# Fitting a minibinder between the strand and helix of SUMO3

A phenylalanine sits on a strand of rat small ubiquitin-related modifier 3 (SUMO3), beside a helix studded with charged side chains. This part of its ubiquitin-like domain is the site for a 68-residue minibinder.

The target's sequence: DHINLKVAGQDGSVVQFKIKRHTPLSKLMKAYCERQGLSMRQIRFRFDGQPINETDTPAQLEMEDEDTIDVFQQQTGG

The starting binder: PPESAEEIIARVARELAARGLPVDPLYPYLIPPDGNDAHAIYYLDATDKATGREHFYRIVNGVPRRVR

Structures and outcomes here all come from computation, with designs judged by their modelled interfaces and never tested at the bench.

At the start, the binder's first strand runs along the target's Val15 to Lys18, and the loop before it reaches the target's Thr23 and Pro24. Its other strands cover the target's helix around Lys27, Lys30 and Glu34. Each round edits the working design, the best one so far.

## Around the paired strands

What comes of asparagine in place of Asp37 and proline in place of Val67? The binder's Asp37 grazes the target's Lys18, while Val67 rests against the target's Glu34. The variant scores far below the starting design and has no reliable pose. Proline may distort its strand, though the lost charge could also matter.

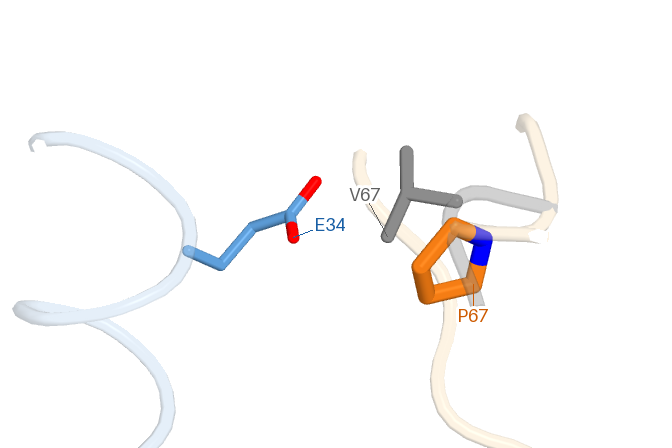
Proline in place of Val67 near the target's Glu34, with old side chains gray, new ones orange and target residues blue. Here and below, any dashes link polar atoms that lie close in one sampled model; the text goes by what most predictions agree on, which may be fewer bonds.

How about leucine in place of Tyr29? The tyrosine lies against the target's His2 and Lys18, making a backbone hydrogen bond with the latter. This edit scores above the starting design and is kept. Leucine retains the backbone bond without the ring's packing, and the binder's Arg58 gains a salt bridge to the target's Glu34. A smaller side chain may let the binder settle better.

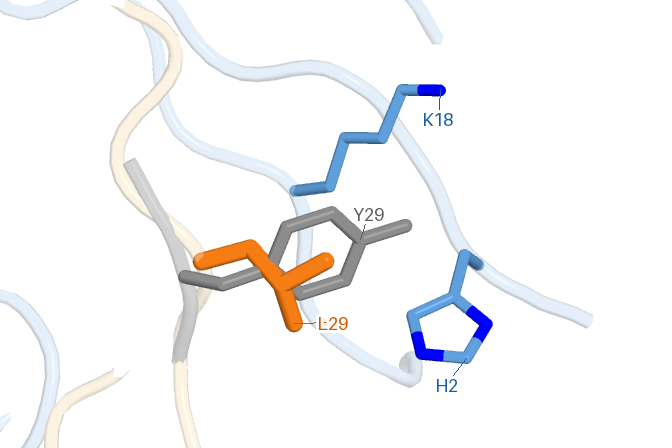
Leucine in place of Tyr29, with the target's His2 and Lys18.

Next, what about valine in place of Pro28 and threonine in place of Ile41? The proline leans on the target's Lys27 and Leu28, and the isoleucine just reaches its Arg35. The pair scores above the working design, and both carry forward. Val28 only skims the target's Lys18 and Ile19, while Thr41 hydrogen-bonds to its Arg35.

The pose also moves. The binder's Leu30 takes over the backbone bond to the target's Lys18, Leu29 nestles against the target's Phe17 and Ile19, and Tyr27 covers the target's His22 to Pro24. The binder's Asp24 loses its salt bridge. Either edit could drive this rearrangement.

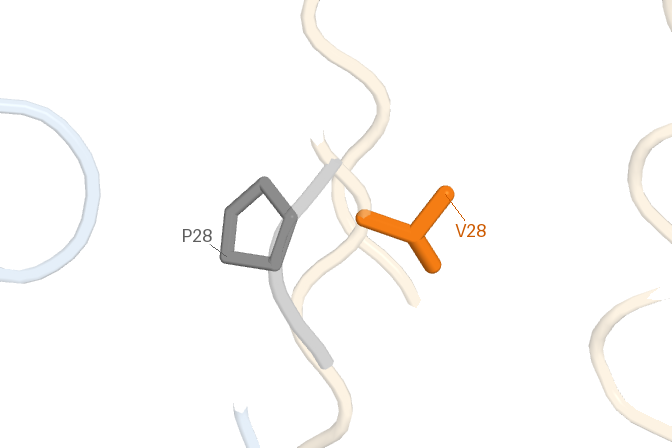
Valine in place of Pro28, with the old binder laid onto the new pose and no target residue close enough to draw.

What does tryptophan in place of Leu30 do? The leucine packs against the target's Lys18 as well as bonding to its backbone. The variant scores about level with the working design and is not adopted. In a shifted pose, tryptophan meets the target's Phe17 and Arg35 and the binder's Asp24 regains its salt bridge, but Tyr27 leaves the target's loop. Gains and losses seem to cancel.

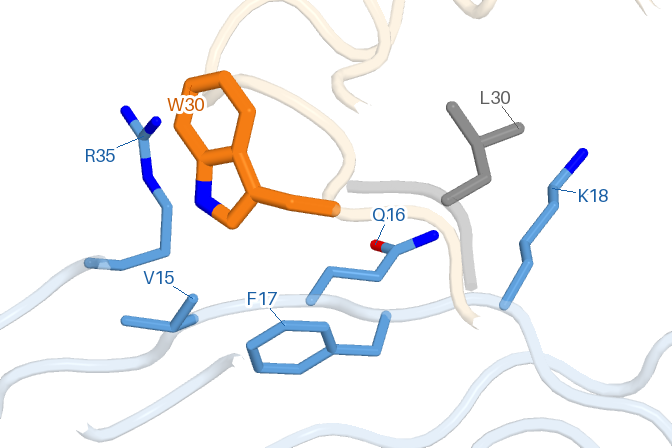
Tryptophan in place of Leu30, with the target's strand from Val15 to Lys18 and its Arg35.

## The helix glutamate

How does asparagine in place of Arg58 fare? The arginine forms a salt bridge with the target's Glu34. The result falls far below the working design, with no dependable pose. Asparagine is short and neutral, so the likely cost is a positive charge that can reach the glutamate.

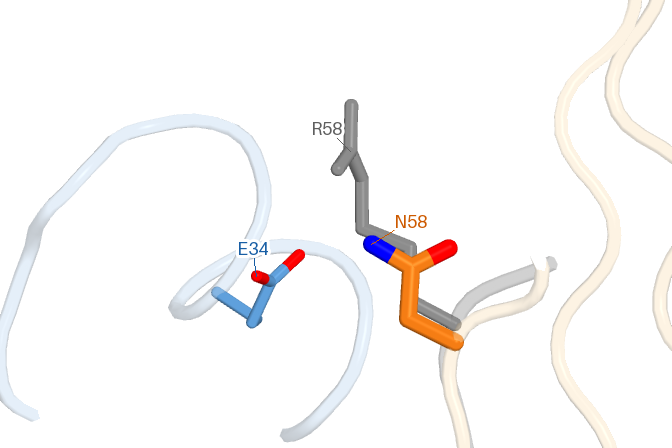
Asparagine in place of Arg58, laid onto the earlier pose beside the target's Glu34.

What about serine in place of Asp34 with phenylalanine in place of Val67? The binder's Asp34 brushes the target's Arg35, and Val67 contacts the target's Glu34. Together they score far below the working design, leaving the binding mode uncertain. The ring might crowd the helix, or the missing charge might matter.

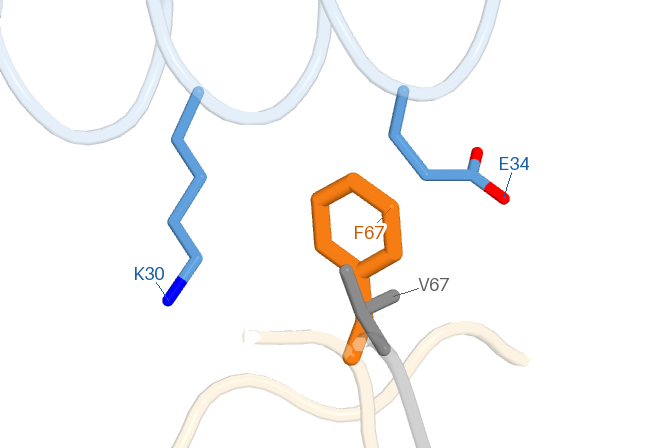
Phenylalanine in place of Val67, laid onto the earlier pose near the target's Lys30 and Glu34.

And tryptophan in place of Tyr43, with histidine in place of Arg58? The tyrosine sits on the target's Ala31 and Glu34 and hydrogen-bonds to that glutamate, which is also the arginine's partner. This variant lands far below the working design, without a convincing pose. Both edits alter polar groups serving the glutamate, and losing the arginine alone has already proved costly, so tryptophan's share is unknown.

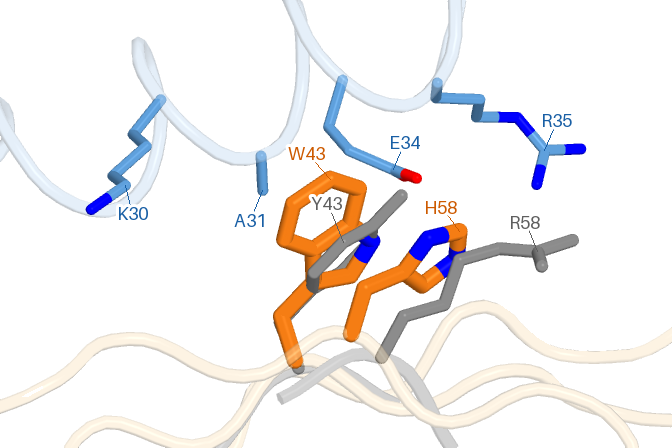
Tryptophan in place of Tyr43 and histidine in place of Arg58, laid onto the earlier pose by the target's Ala31 and Glu34.

## The groove and its rim

What happens with tyrosine in place of Leu29 and isoleucine in place of Leu30? Leu29 occupies the groove lined by the target's Phe17, Ile19, Lys27 and Leu28, while Leu30 pairs with its Lys18. The combination scores far below the working design, and no clear pose emerges. Tyrosine may be too bulky for the groove, though the edits cannot be separated here.

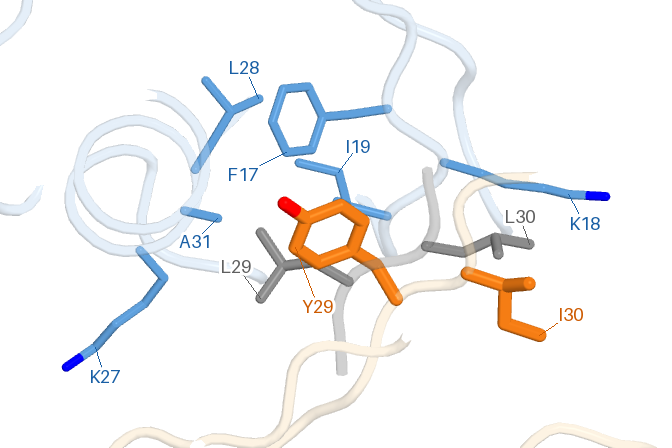
Tyrosine in place of Leu29 and isoleucine in place of Leu30, laid onto the earlier pose by the target's Phe17, Lys18 and Ile19.

What would tryptophan in place of Tyr27 bring? The tyrosine spreads over the target's His22, Thr23, Pro24 and Lys27. Far below the working design is where it scores, with no trustworthy pose. The larger double ring probably fits poorly against this loop.

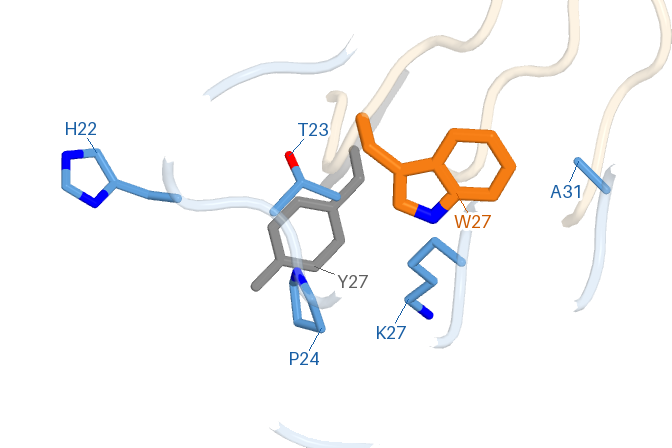
Tryptophan in place of Tyr27, with the target's His22, Thr23, Pro24 and Lys27.

How does the binder respond to asparagine in place of Asp45? The aspartate lies against the target's Lys27 and forms a salt bridge with it. The edit scores far below the working design and cannot be placed reliably. Asparagine is nearly the same size, which points to the negative charge as the important feature.

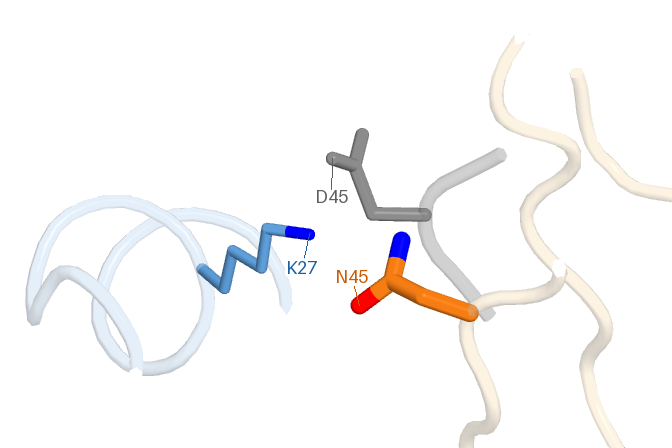
Asparagine in place of Asp45, beside the target's Lys27.

What of threonine in place of Leu30 and glutamate in place of Pro32? The leucine holds the target's Lys18, and the proline touches its Gln16. These score far below the working design. The binder shifts, putting Thr30 on the target's Val15 and Phe17 and giving Glu32 a salt bridge to its Arg35. That bridge apparently cannot offset losing the backbone bond at position 30 and the loop contacts of the binder's Tyr27.

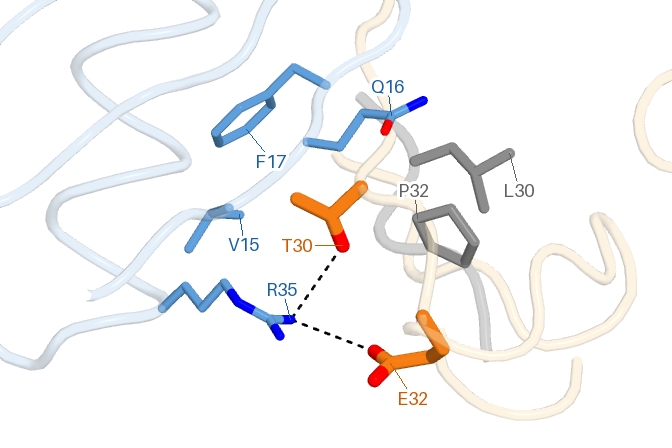
Threonine in place of Leu30 and glutamate in place of Pro32, with the old binder laid onto the new pose near the target's Val15, Phe17 and Arg35.

Where does tyrosine in place of Val28 lead? The valine makes only glancing contact with the target's Lys18 and Ile19. The variant scores far below the working design. Tyrosine does pack against the target's Ile19, Lys27 and Ala31, but the pose changes and the binder's Tyr27 trades the target's His22 to Pro24 for Lys20. The new ring may compete with the binder's Leu29 for the groove.

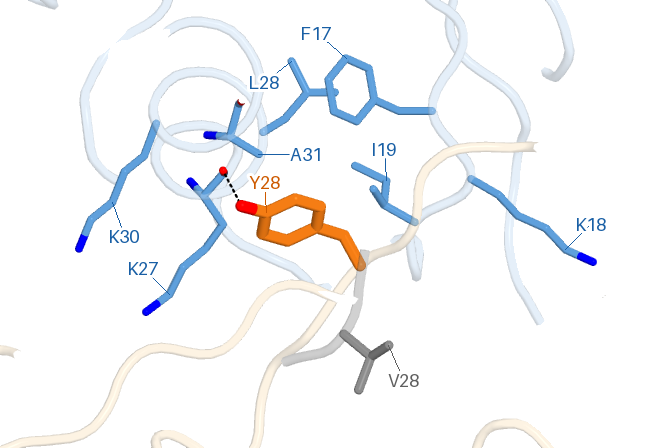
Tyrosine in place of Val28, with target residues including Ile19, Lys27 and Ala31.

## The charged flanks

What follows from leucine in place of both Asp45 and Glu54? Each forms a salt bridge with the target's Lys27. The double edit scores far below the working design, and its pose is unresolved. Leucine cannot pair with a lysine's charge, a likely explanation that agrees with the asparagine result at position 45.

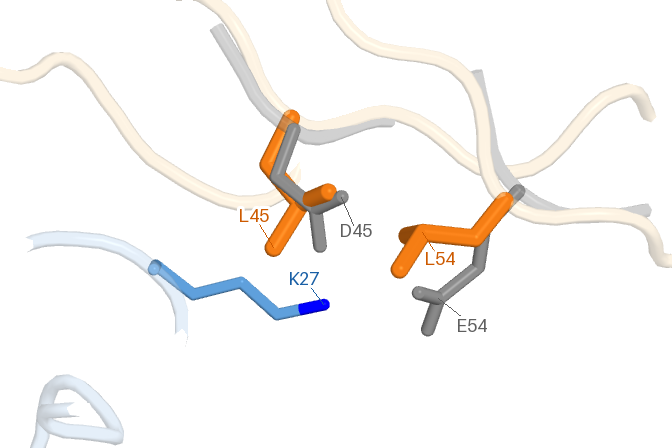
Leucine in place of Asp45 and Glu54, laid onto the earlier pose beside the target's Lys27.

How about valine in place of Ile31 and aspartate in place of Glu54? The isoleucine contacts the target's Val15, Phe17 and Arg35, and the glutamate pairs with its Lys27. The outcome is far below the working design. Val31 misses the target's Val15, Asp54 scarcely reaches the lysine, and the binder's Tyr27 slips off the target's His22. Each side chain keeps its character but loses a carbon, so reach seems to matter in at least one.

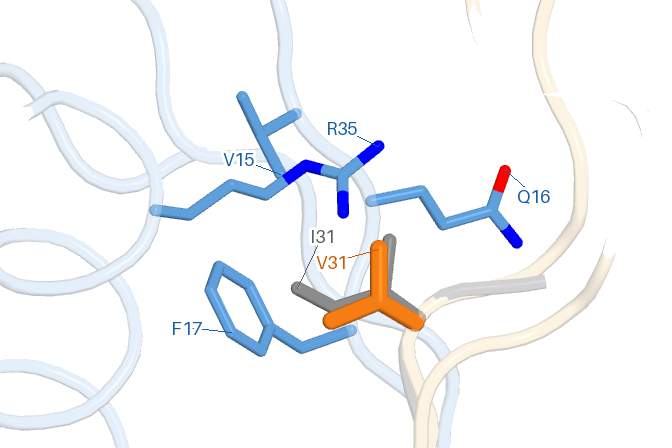
Valine in place of Ile31, with the target's Val15, Gln16, Phe17 and Arg35.

What about leucine in place of Asp34 and isoleucine in place of Val67? The binder's aspartate lightly touches the target's Arg35, and its valine meets the target's Glu34. This pair scores far below the working design, with no settled pose. Such modest contacts do not explain so large a drop.

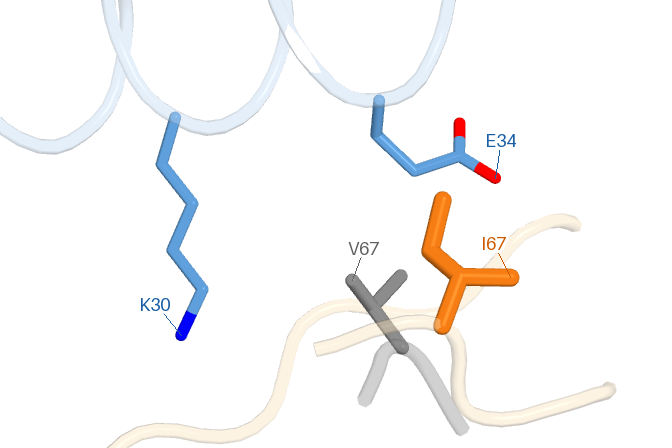
Isoleucine in place of Val67, laid onto the earlier pose near the target's Lys30 and Glu34.

## The first strand and its approach loop

How does tyrosine in place of both Leu29 and Val67 turn out? The leucine fills the groove by the target's Phe17 and Ile19, and the valine adjoins its Glu34. The design scores far below the working one and lacks a credible pose. Crowding is plausible at either position.

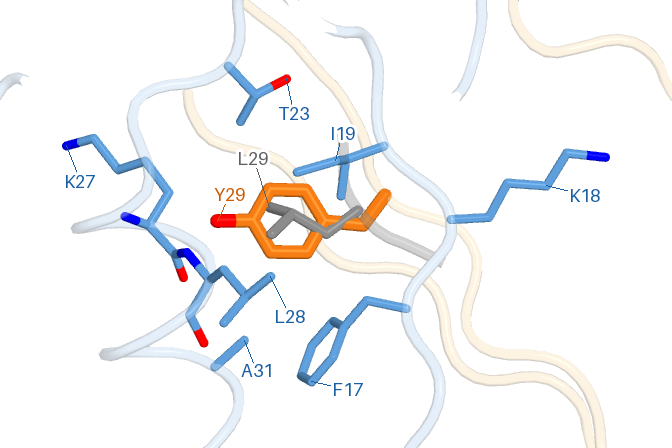
Tyrosine in place of Leu29, laid onto the earlier pose among the target's Phe17, Ile19, Lys27 and Leu28.

What do serine in place of Tyr27 and isoleucine in place of Leu30 do? The tyrosine covers the target's His22 to Pro24 and Lys27, while the leucine pairs with its Lys18. The variant scores above the working design and replaces it. Ser27 touches only the target's Lys27, and Ile30 preserves the backbone bond.

The binder's Leu26 now rests on the target's His22 and makes a backbone hydrogen bond to its Thr23, and the binder's Pro32 reaches the target's Lys18. Small losses occur at the binder's Leu29 and Asp45. Serine may free the loop to approach, and isoleucine generally favors strands, but neither can take sole credit.

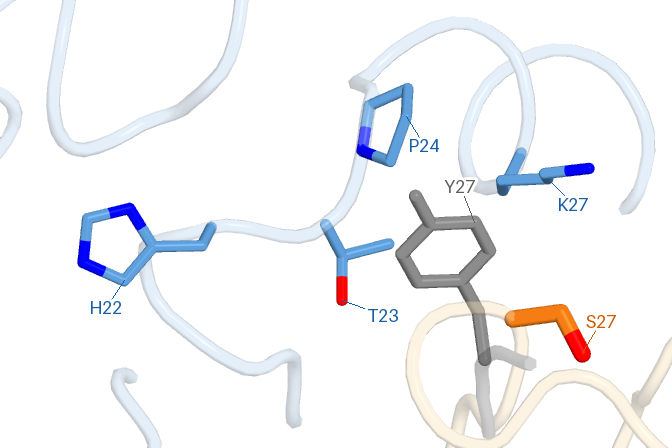
Serine in place of Tyr27, with the target's His22, Thr23, Pro24 and Lys27.

What comes of alanine in place of Pro25 and phenylalanine in place of Leu29? The proline grazes the target's Lys20, and the leucine sits against its Phe17, Ile19 and Lys27. The pair scores far below the working design. Ala25 has no consistent target contact. Phe29 lies on the target's His2 and Lys18 and takes the backbone bond from the binder's Ile30, echoing the original tyrosine. The ring may favor the old strand alignment, though alanine could contribute.

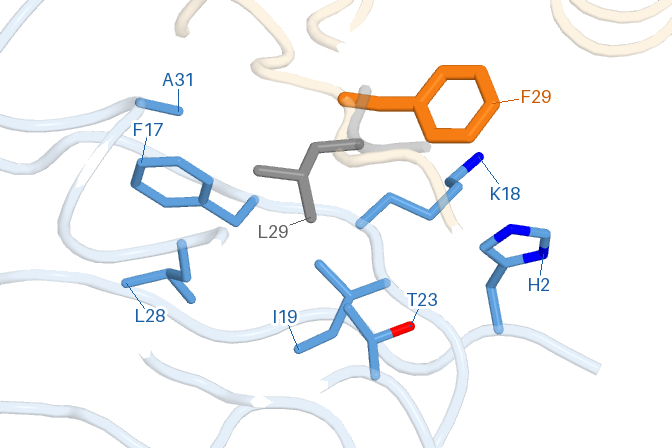
Phenylalanine in place of Leu29, with target residues including His2, Phe17, Lys18 and Ile19.

## The whole interface

The best design carries Ser27, Val28, Leu29, Ile30 and Thr41. It scores far above the start, with a confidently predicted interface.

Its sequence: PPESAEEIIARVARELAARGLPVDPLSVLIIPPDGNDAHATYYLDATDKATGREHFYRIVNGVPRRVR

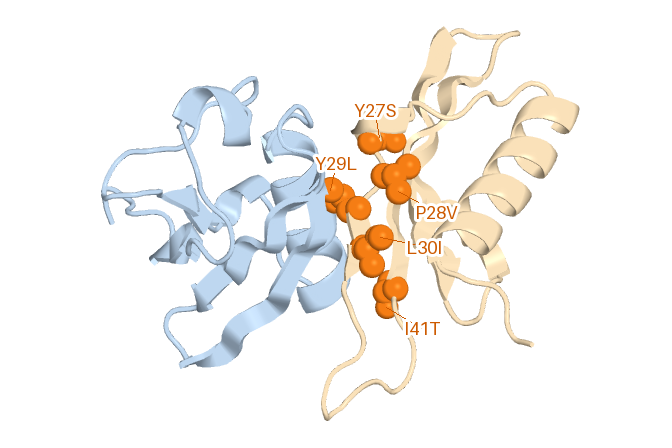
The final complex, with the target pale blue, the binder pale orange and side chains that differ from the start as orange spheres.

Along the target's strand, the predictions favor aliphatic side chains: binder Leu29 in the groove by the target's Phe17 and Ile19, Ile30 backbone-bonded to its Lys18, and Ile31 reaching its Val15. A small binder residue at 27, in company with Ile30, goes with Leu26 meeting the target's loop.

On the helix, they favor matched charges with enough reach. The binder's Asp45 and Glu54 pair with the target's Lys27 and Lys30. Its Arg58 and Tyr43 bond to the target's Glu34, with Phe56 and Val67 packed alongside, and its Asp37 and Thr41 engage the target's Arg35.

The predictions argue against neutralizing binder positions 45 or 58, and against tryptophan at 27, tyrosine at 28 or an aromatic ring at 29. Shortening 31 and 54 or replacing Val67 also looks risky, though those edits only ever appear in pairs.